Side-chain substitutions in a nanobody designed against a DUF305 domain protein

The site on the DUF305 domain-containing protein from Cohnella faecalis posed a problem of mixed chemistry. Its mostly helical surface set nonpolar side chains beside acidic and basic ones, so a nanobody had to cover hydrophobic patches while finding partners for the polar groups it shielded from water.

Target sequence: MIASLWYYQGRSRKGIFDHRAIKPENVFNQCANDFERSAYRRGFEPIAQTMFFEMGTAPVTNGVNANFVREMIPHHEGAVRMSNNVLQFNICPGLKLILYAIITTQCEGIRQLKHLLNHLDNC

Starting nanobody: QVQLVESGGGLVQAGGSLRLSCAASGSISSFSTAGWYRQAPGKQRELVAAIARYGRTKYADSVKGRFTLSRDNAKNTVYLQMNSLKPEDTAVYYCNVQDLMIYWGQGTQVTVSS

Folding the sequences together gives this model.
Amino acid sequence: MIASLWYYQGRSRKGIFDHRAIKPENVFNQCANDFERSAYRRGFEPIAQTMFFEMGTAPVTNGVNANFVREMIPHHEGAVRMSNNVLQFNICPGLKLILYAIITTQCEGIRQLKHLLNHLDNC
Amino acid sequence: QVQLVESGGGLVQAGGSLRLSCAASGSISSFSTAGWYRQAPGKQRELVAAIARYGRTKYADSVKGRFTLSRDNAKNTVYLQMNSLKPEDTAVYYCNVQDLMIYWGQGTQVTVSS
Repeated sequence: MIASLWYYQGRSRKGIFDHRAIKPENVFNQCANDFERSAYRRGFEPIAQTMFFEMGTAPVTNGVNANFVREMIPHHEGAVRMSNNVLQFNICPGLKLILYAIITTQCEGIRQLKHLLNHLDNC
Repeated sequence: QVQLVESGGGLVQAGGSLRLSCAASGSISSFSTAGWYRQAPGKQRELVAAIARYGRTKYADSVKGRFTLSRDNAKNTVYLQMNSLKPEDTAVYYCNVQDLMIYWGQGTQVTVSS
């Protein structure tokens, strides 16, 4: 009884934390460091500010269609810029694939929205 | 590839004026928002002024009425006219241009002496 409790207590109490390198210090080092978080935010904040500034200063006319398109172009540009910003960092392969898909689809959407806007303004 | 060429920084006495310019060269496809940020030693970088693609501007409260941001879209250039300069305006000034990619200038030192 005593020997088996000894084995269990050591493993069951700290099974997760005794799984080798899972210590508070190692978790912090694996998740992020202050420099990467700071550099990420320094890149992200101007992009977000620009996106909202451009969306908020888009011309407003009588047509809901054109007004929506003028707001959505900078929104899509923001998504591309945000994706390019995070790609400068060490990110997982799964997120990287999603980011390339975002960039591709958003760039095509921008092209189509700009084309449509020219026709809406002429109508 | 886009390069930003900043100019116009330097040393000036309080009450004086400087004009910063930032010219974008290379393959730039569109020109949405441009502006200037500044960073003094030991402080976070802050927005000074920004101009949207349609010409609307915004300014930090500390520079309103003293600084004027303008752009020349044909030259892909932005200008910051800085009047009534104060010692508190001393910082490295960074041009920021946001096409589909984001470009930063190398920074230009502005020093305002008493």

All structures were modelled, and each effect on binding was a computed judgement of the predicted interface, not a measurement. Each candidate was compared with the parent sequence, the best design up to that point. Numbering runs sequentially along each chain, without an antibody scheme, and residues belong to the nanobody unless labelled as the target's.

S30T+D99W changed a CDR1 serine that grazed target K114 and a CDR3 aspartate whose backbone hydrogen-bonded to target R81. The pair was expected to make little difference and was not kept. T30 had no stable contact, and W99 preserved the backbone bond, which probably depended little on the side chain.

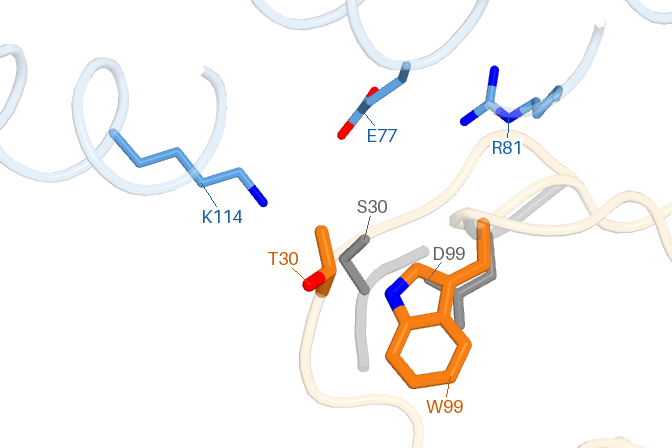
S30T+D99W is shown near target E77, R81 and K114, with old side chains in gray, new ones in orange and target residues in blue. In every panel, a dashed line is a polar contact in that particular model; only those that persist from model to model count as bonds in the text.

A50F enlarged a CDR2 alanine that only just reached target F53. It was expected to help binding and entered the parent sequence. F50 packed against target F53, suggesting that a ring covered this aromatic patch better than a methyl group. R56 also settled against target F53, although T33 lost its contact there and its hydrogen bonds to target E54.

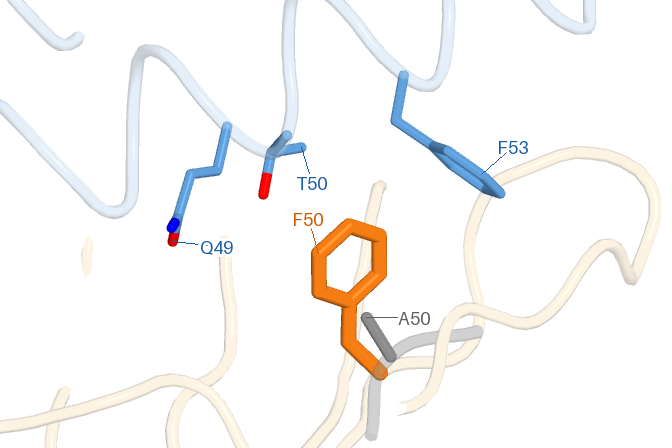
A50F is shown with target Q49, T50 and F53.

Q98Y+D99W altered adjacent CDR3 residues. Q98 had hydrogen-bonded to target T50 and the backbone of target P46 while lying against target T50 and R81, and D99 had made its backbone bond to target R81. The candidate was expected to hurt binding greatly and was dropped. No reliable pose emerged, but the earlier tolerance of D99W made Q98Y the likelier cause.

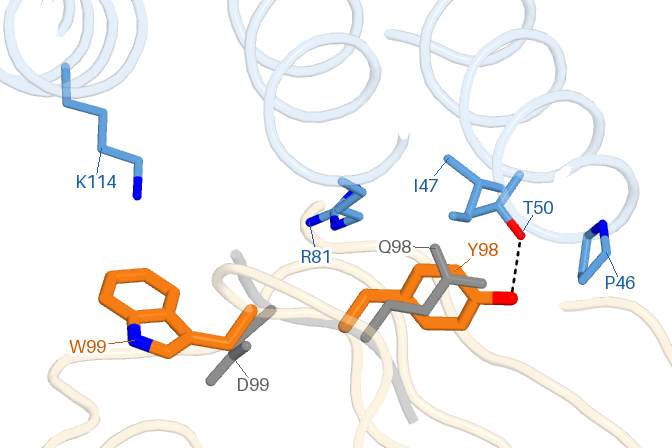
Q98Y+D99W is shown with target P46, I47, T50 and R81.

K58V+I102Y replaced a CDR2 lysine resting on target F53 and a CDR3 isoleucine resting on target I47. Expected to hurt severely, the pair was discarded. The nanobody could not be placed with confidence, leaving it unclear whether the shorter valine, the bulkier tyrosine or both were responsible.

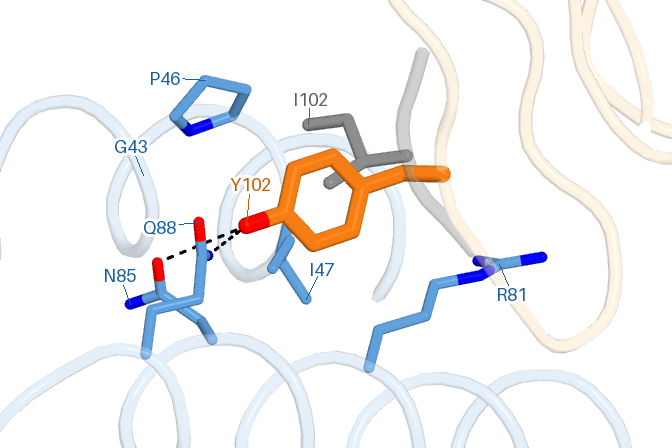
I102Y is shown with target G43, P46, I47 and R81.

F50T exchanged the ring that lay against target F53 for a small, polar, branched side chain. This was expected to hurt greatly, so F50 stayed. There was no dependable pose to inspect. Lost aromatic packing probably contributed, but since alanine had supported an interface, threonine's branching or hydroxyl may also have fitted poorly.

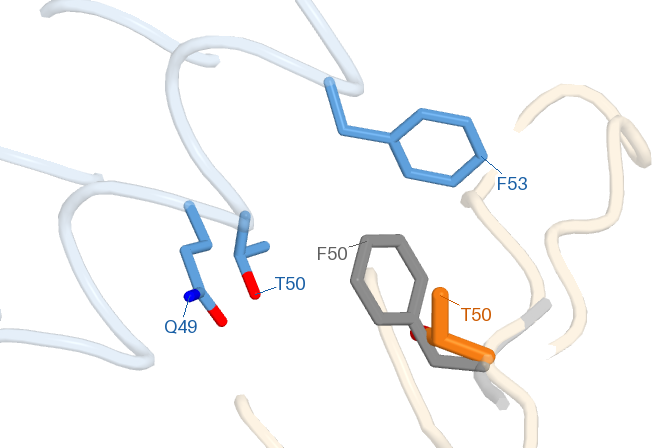
The nanobody's F50T substitution is shown with target Q49, T50 and F53.

S32A+Q98S changed a CDR1 serine that hydrogen-bonded to target E54 and R81, and shortened the glutamine spanning target P46, T50 and R81. The combination was expected to hurt badly and was rejected. Its binding geometry was uncertain, and lost hydrogen bonds at either position could have accounted for the result.

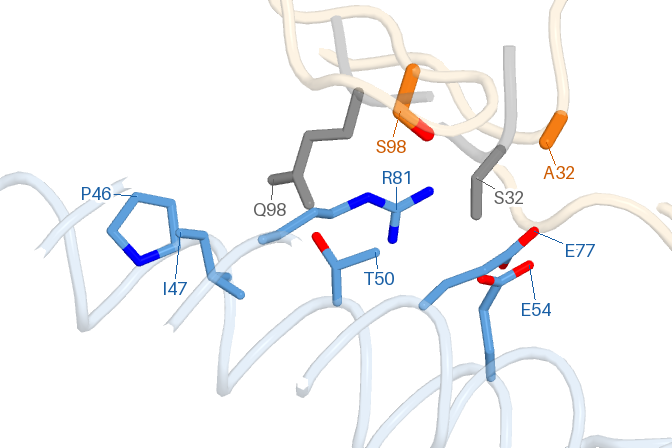
S32A+Q98S is shown with target P46, T50, E54 and R81.

A52G+R53K altered two CDR2 residues. A52 had touched target F53 and E54, while R53 had formed salt bridges with target E54 and E77, close to the like charge of target R81. The pair was expected to help and was carried forward. G52 merely brushed target E54. K53 kept a backbone bond to target E54 and the bridge to target E77, and now lay near the positive target K114. Y54 gained a hydrogen bond to the backbone of target R70, and T33 regained one to target E54. The smaller residues may have let the loop seat better, though neither was tested alone.

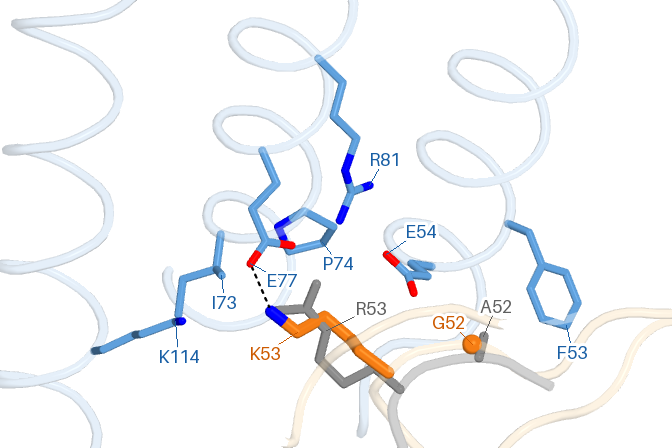
A52G+R53K is shown with target F53, E54, E77, R81 and K114.

T57A trimmed a CDR2 threonine in marginal contact with target F53. Binding was expected to stay about the same, and the parent sequence was retained. Alanine made equally faint contact, consistent with a peripheral position, although T33 lost its hydrogen bond to target E54.

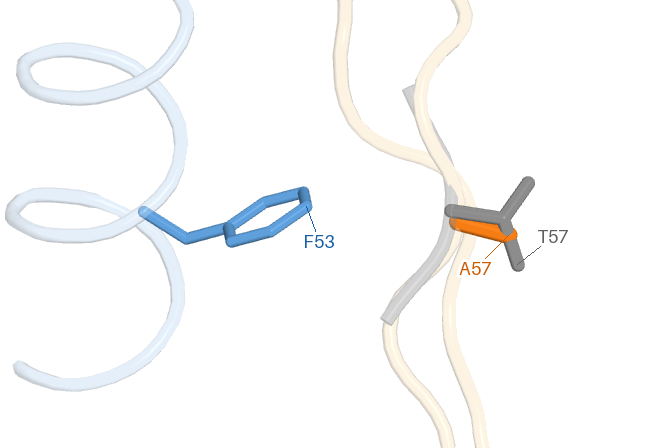
The nanobody's T57A substitution is shown beside target F53.

Y54P+L100S removed a CDR2 tyrosine that covered target A58, P59, R70 and P74, and a CDR3 leucine that touched target V80. The candidate was expected neither to help nor to hurt and was set aside. P54 made no lasting contact, while S100 kept a backbone bond to target N84. New interactions with target E54, a salt bridge from K53 and a hydrogen bond from R56, may have offset the lost packing.

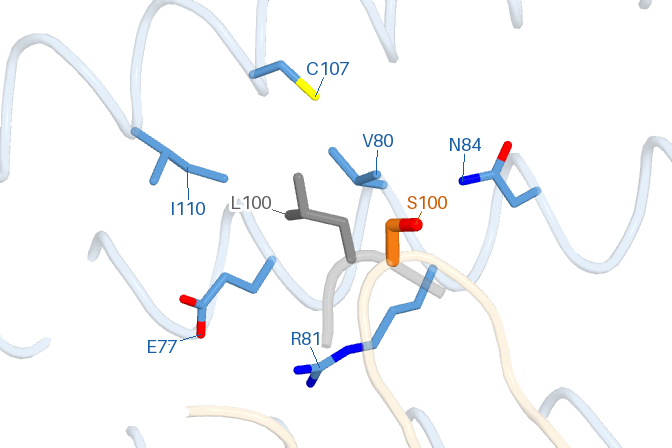
L100S is shown with target E77, V80, R81 and N84.

Y54F+D99N took the hydroxyl from the tyrosine bonded to the backbone of target R70, and the charge from the aspartate bonded to target R81. Little change in binding was expected, and neither substitution was adopted. F54 lost the hydrogen bond but kept the packing, and N99 held the backbone bond, suggesting that the hydroxyl and the charge were dispensable.

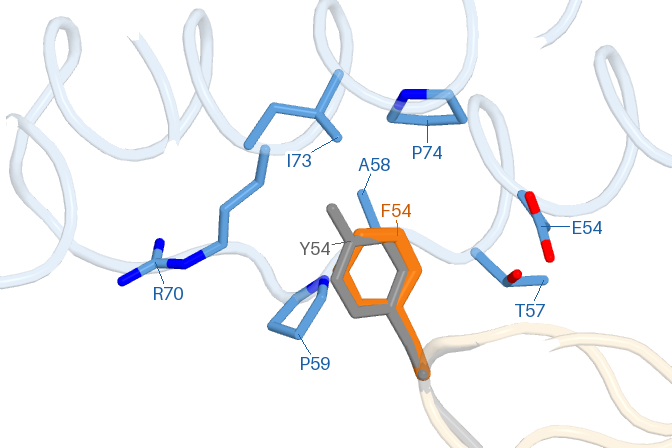
Y54F is shown with target E54, A58, P59, R70 and P74.

G52D+N96L replaced the glycine skimming target E54 and a CDR3 asparagine with no consistent target contact. The pair was expected to hurt greatly and was abandoned. L96 reached target P46, but D52 put a negative charge beside target E54, and K53 lost its backbone bond and packing there. Repulsion between the acids was a plausible cause, though N96L could not be excluded.

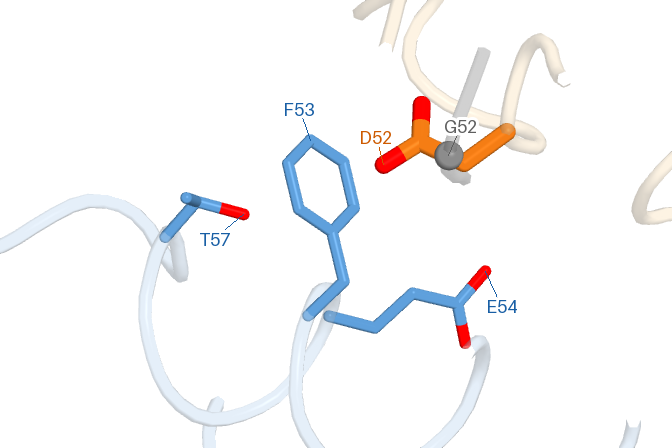
G52D is shown with target F53, E54 and T57.

G52R+Q98L placed a long, positive side chain at the glycine near target E54, and a nonpolar one at the glutamine bonded to target P46 and T50. The candidate was expected to hurt severely and went no further. It yielded no trustworthy pose. Leucine's side chain could not supply glutamine's hydrogen bonds, and arginine may have been too large despite its complementary charge.

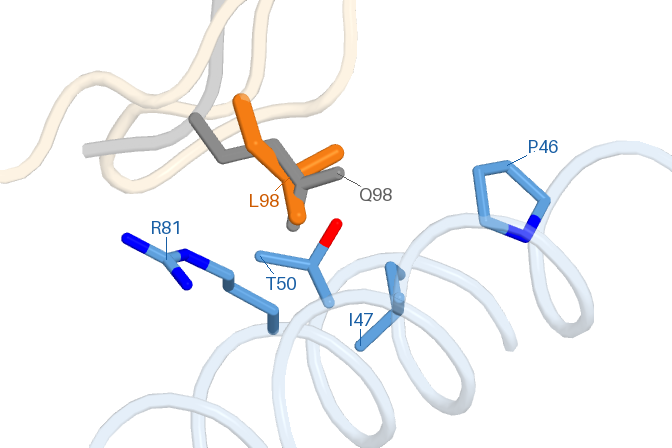
Q98L is shown with target P46, I47, T50 and R81.

F31D+I102M changed a CDR1 phenylalanine with no regular target partner and the isoleucine lying on target P46 and I47. These substitutions were expected to help, and both joined the parent sequence. D31 formed a salt bridge with target K114, despite sitting near the acidic target E77, and M102 extended the existing packing to target G43. The new charge pair, methionine's flexible reach or both could have explained the gain.

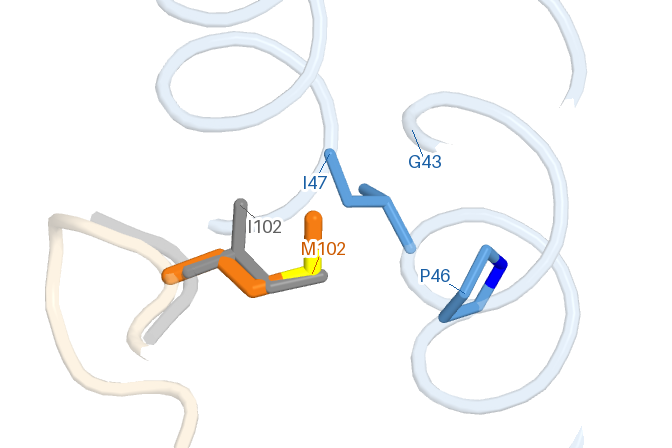
I102M is shown with target G43, P46 and I47.

Q98Y+D99S replaced the glutamine hydrogen-bonded to target P46, T50 and R81, along with the aspartate whose backbone met target R81. It was expected to hurt greatly and was not retained. Y98 still bonded to target P46 but lost the bonds to target T50 and R81, while S99 kept its backbone bond. D31 also lost its bridge to target K114. Every candidate lacking Q98 had fared much worse, suggesting a specific fit for glutamine, although each carried a second substitution.

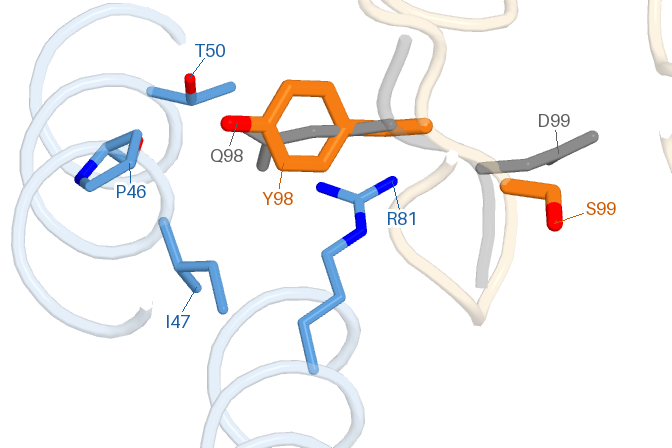
Q98Y+D99S is shown with target P46, I47, T50 and R81.

F50Y+Y54L added a hydroxyl to the ring on target T50 and F53, and replaced the tyrosine covering target A58, P59, R70 and P74. Expected to hurt badly, the pair was rejected. Y50 gained hydrogen bonds to target P46 and T50, but L54 reached only target P59, and K53 lost its backbone bond to target E54. Because position 54 had tolerated proline and phenylalanine in other pairs, the cost of accommodating a hydroxyl at position 50 was a reasonable but unproven explanation.

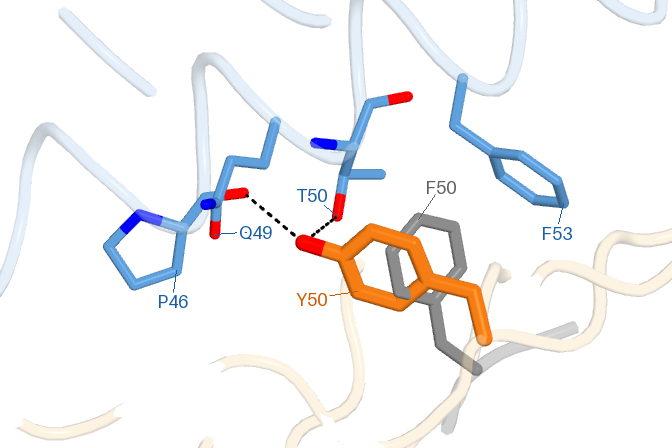
F50Y is shown with target P46, Q49, T50 and F53.

T33V+R56S changed a CDR1 threonine that touched target T50 and hydrogen-bonded to target E54, and a CDR2 arginine lying across target F53 and T57. The expected effect was neutral, and the parent sequence stood. V33 still met target T50 and S56 still met target F53, so the lost hydrogen bond and longer reach probably mattered little.

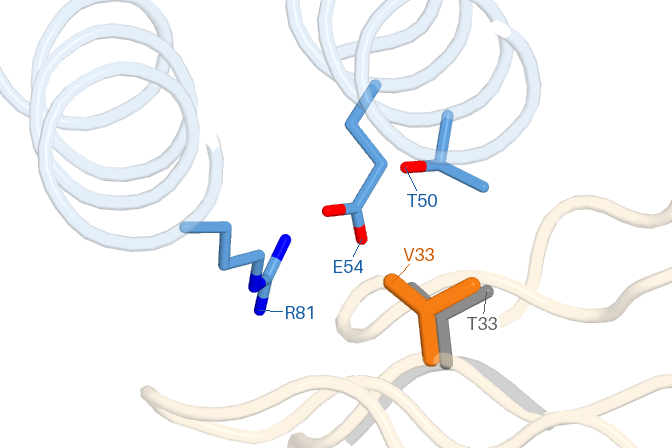
T33V is shown with target T50, E54 and R81.

The best design overall carried F31D+A50F+A52G+R53K+I102M. Its interface was modelled with confidence, and it was predicted to bind far better than the starting nanobody.

Final sequence: QVQLVESGGGLVQAGGSLRLSCAASGSISSDSTAGWYRQAPGKQRELVAFIGKYGRTKYADSVKGRFTLSRDNAKNTVYLQMNSLKPEDTAVYYCNVQDLMMYWGQGTQVTVSS

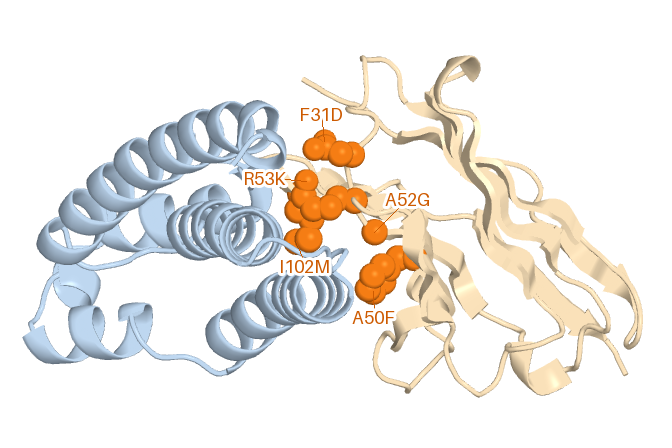
The final complex is shown with the target in pale blue, the nanobody in pale orange and the side chains that differ from the start as orange spheres.

For this target, the predictions favored phenylalanine at nanobody position 50, against target T50 and F53, and glutamine at 98, hydrogen-bonded to target P46, T50 and R81. They also favored two pairs whose members were never assessed separately. Glycine at 52 with lysine at 53 suited the acidic target E54 and E77, while aspartate at 31 with methionine at 102 engaged target K114 and the nonpolar patch at target P46 and I47, respectively. Framework Y37 and W104 also covered target P46 but were never varied. Positions 30, 33, 54, 56, 57, 99 and 100 each tolerated at least one substitution. The predictions argued against replacing Q98, placing threonine or tyrosine at 50, putting a charged side chain at 52, or combining K58V with I102Y, although among these only threonine at 50 was tested alone.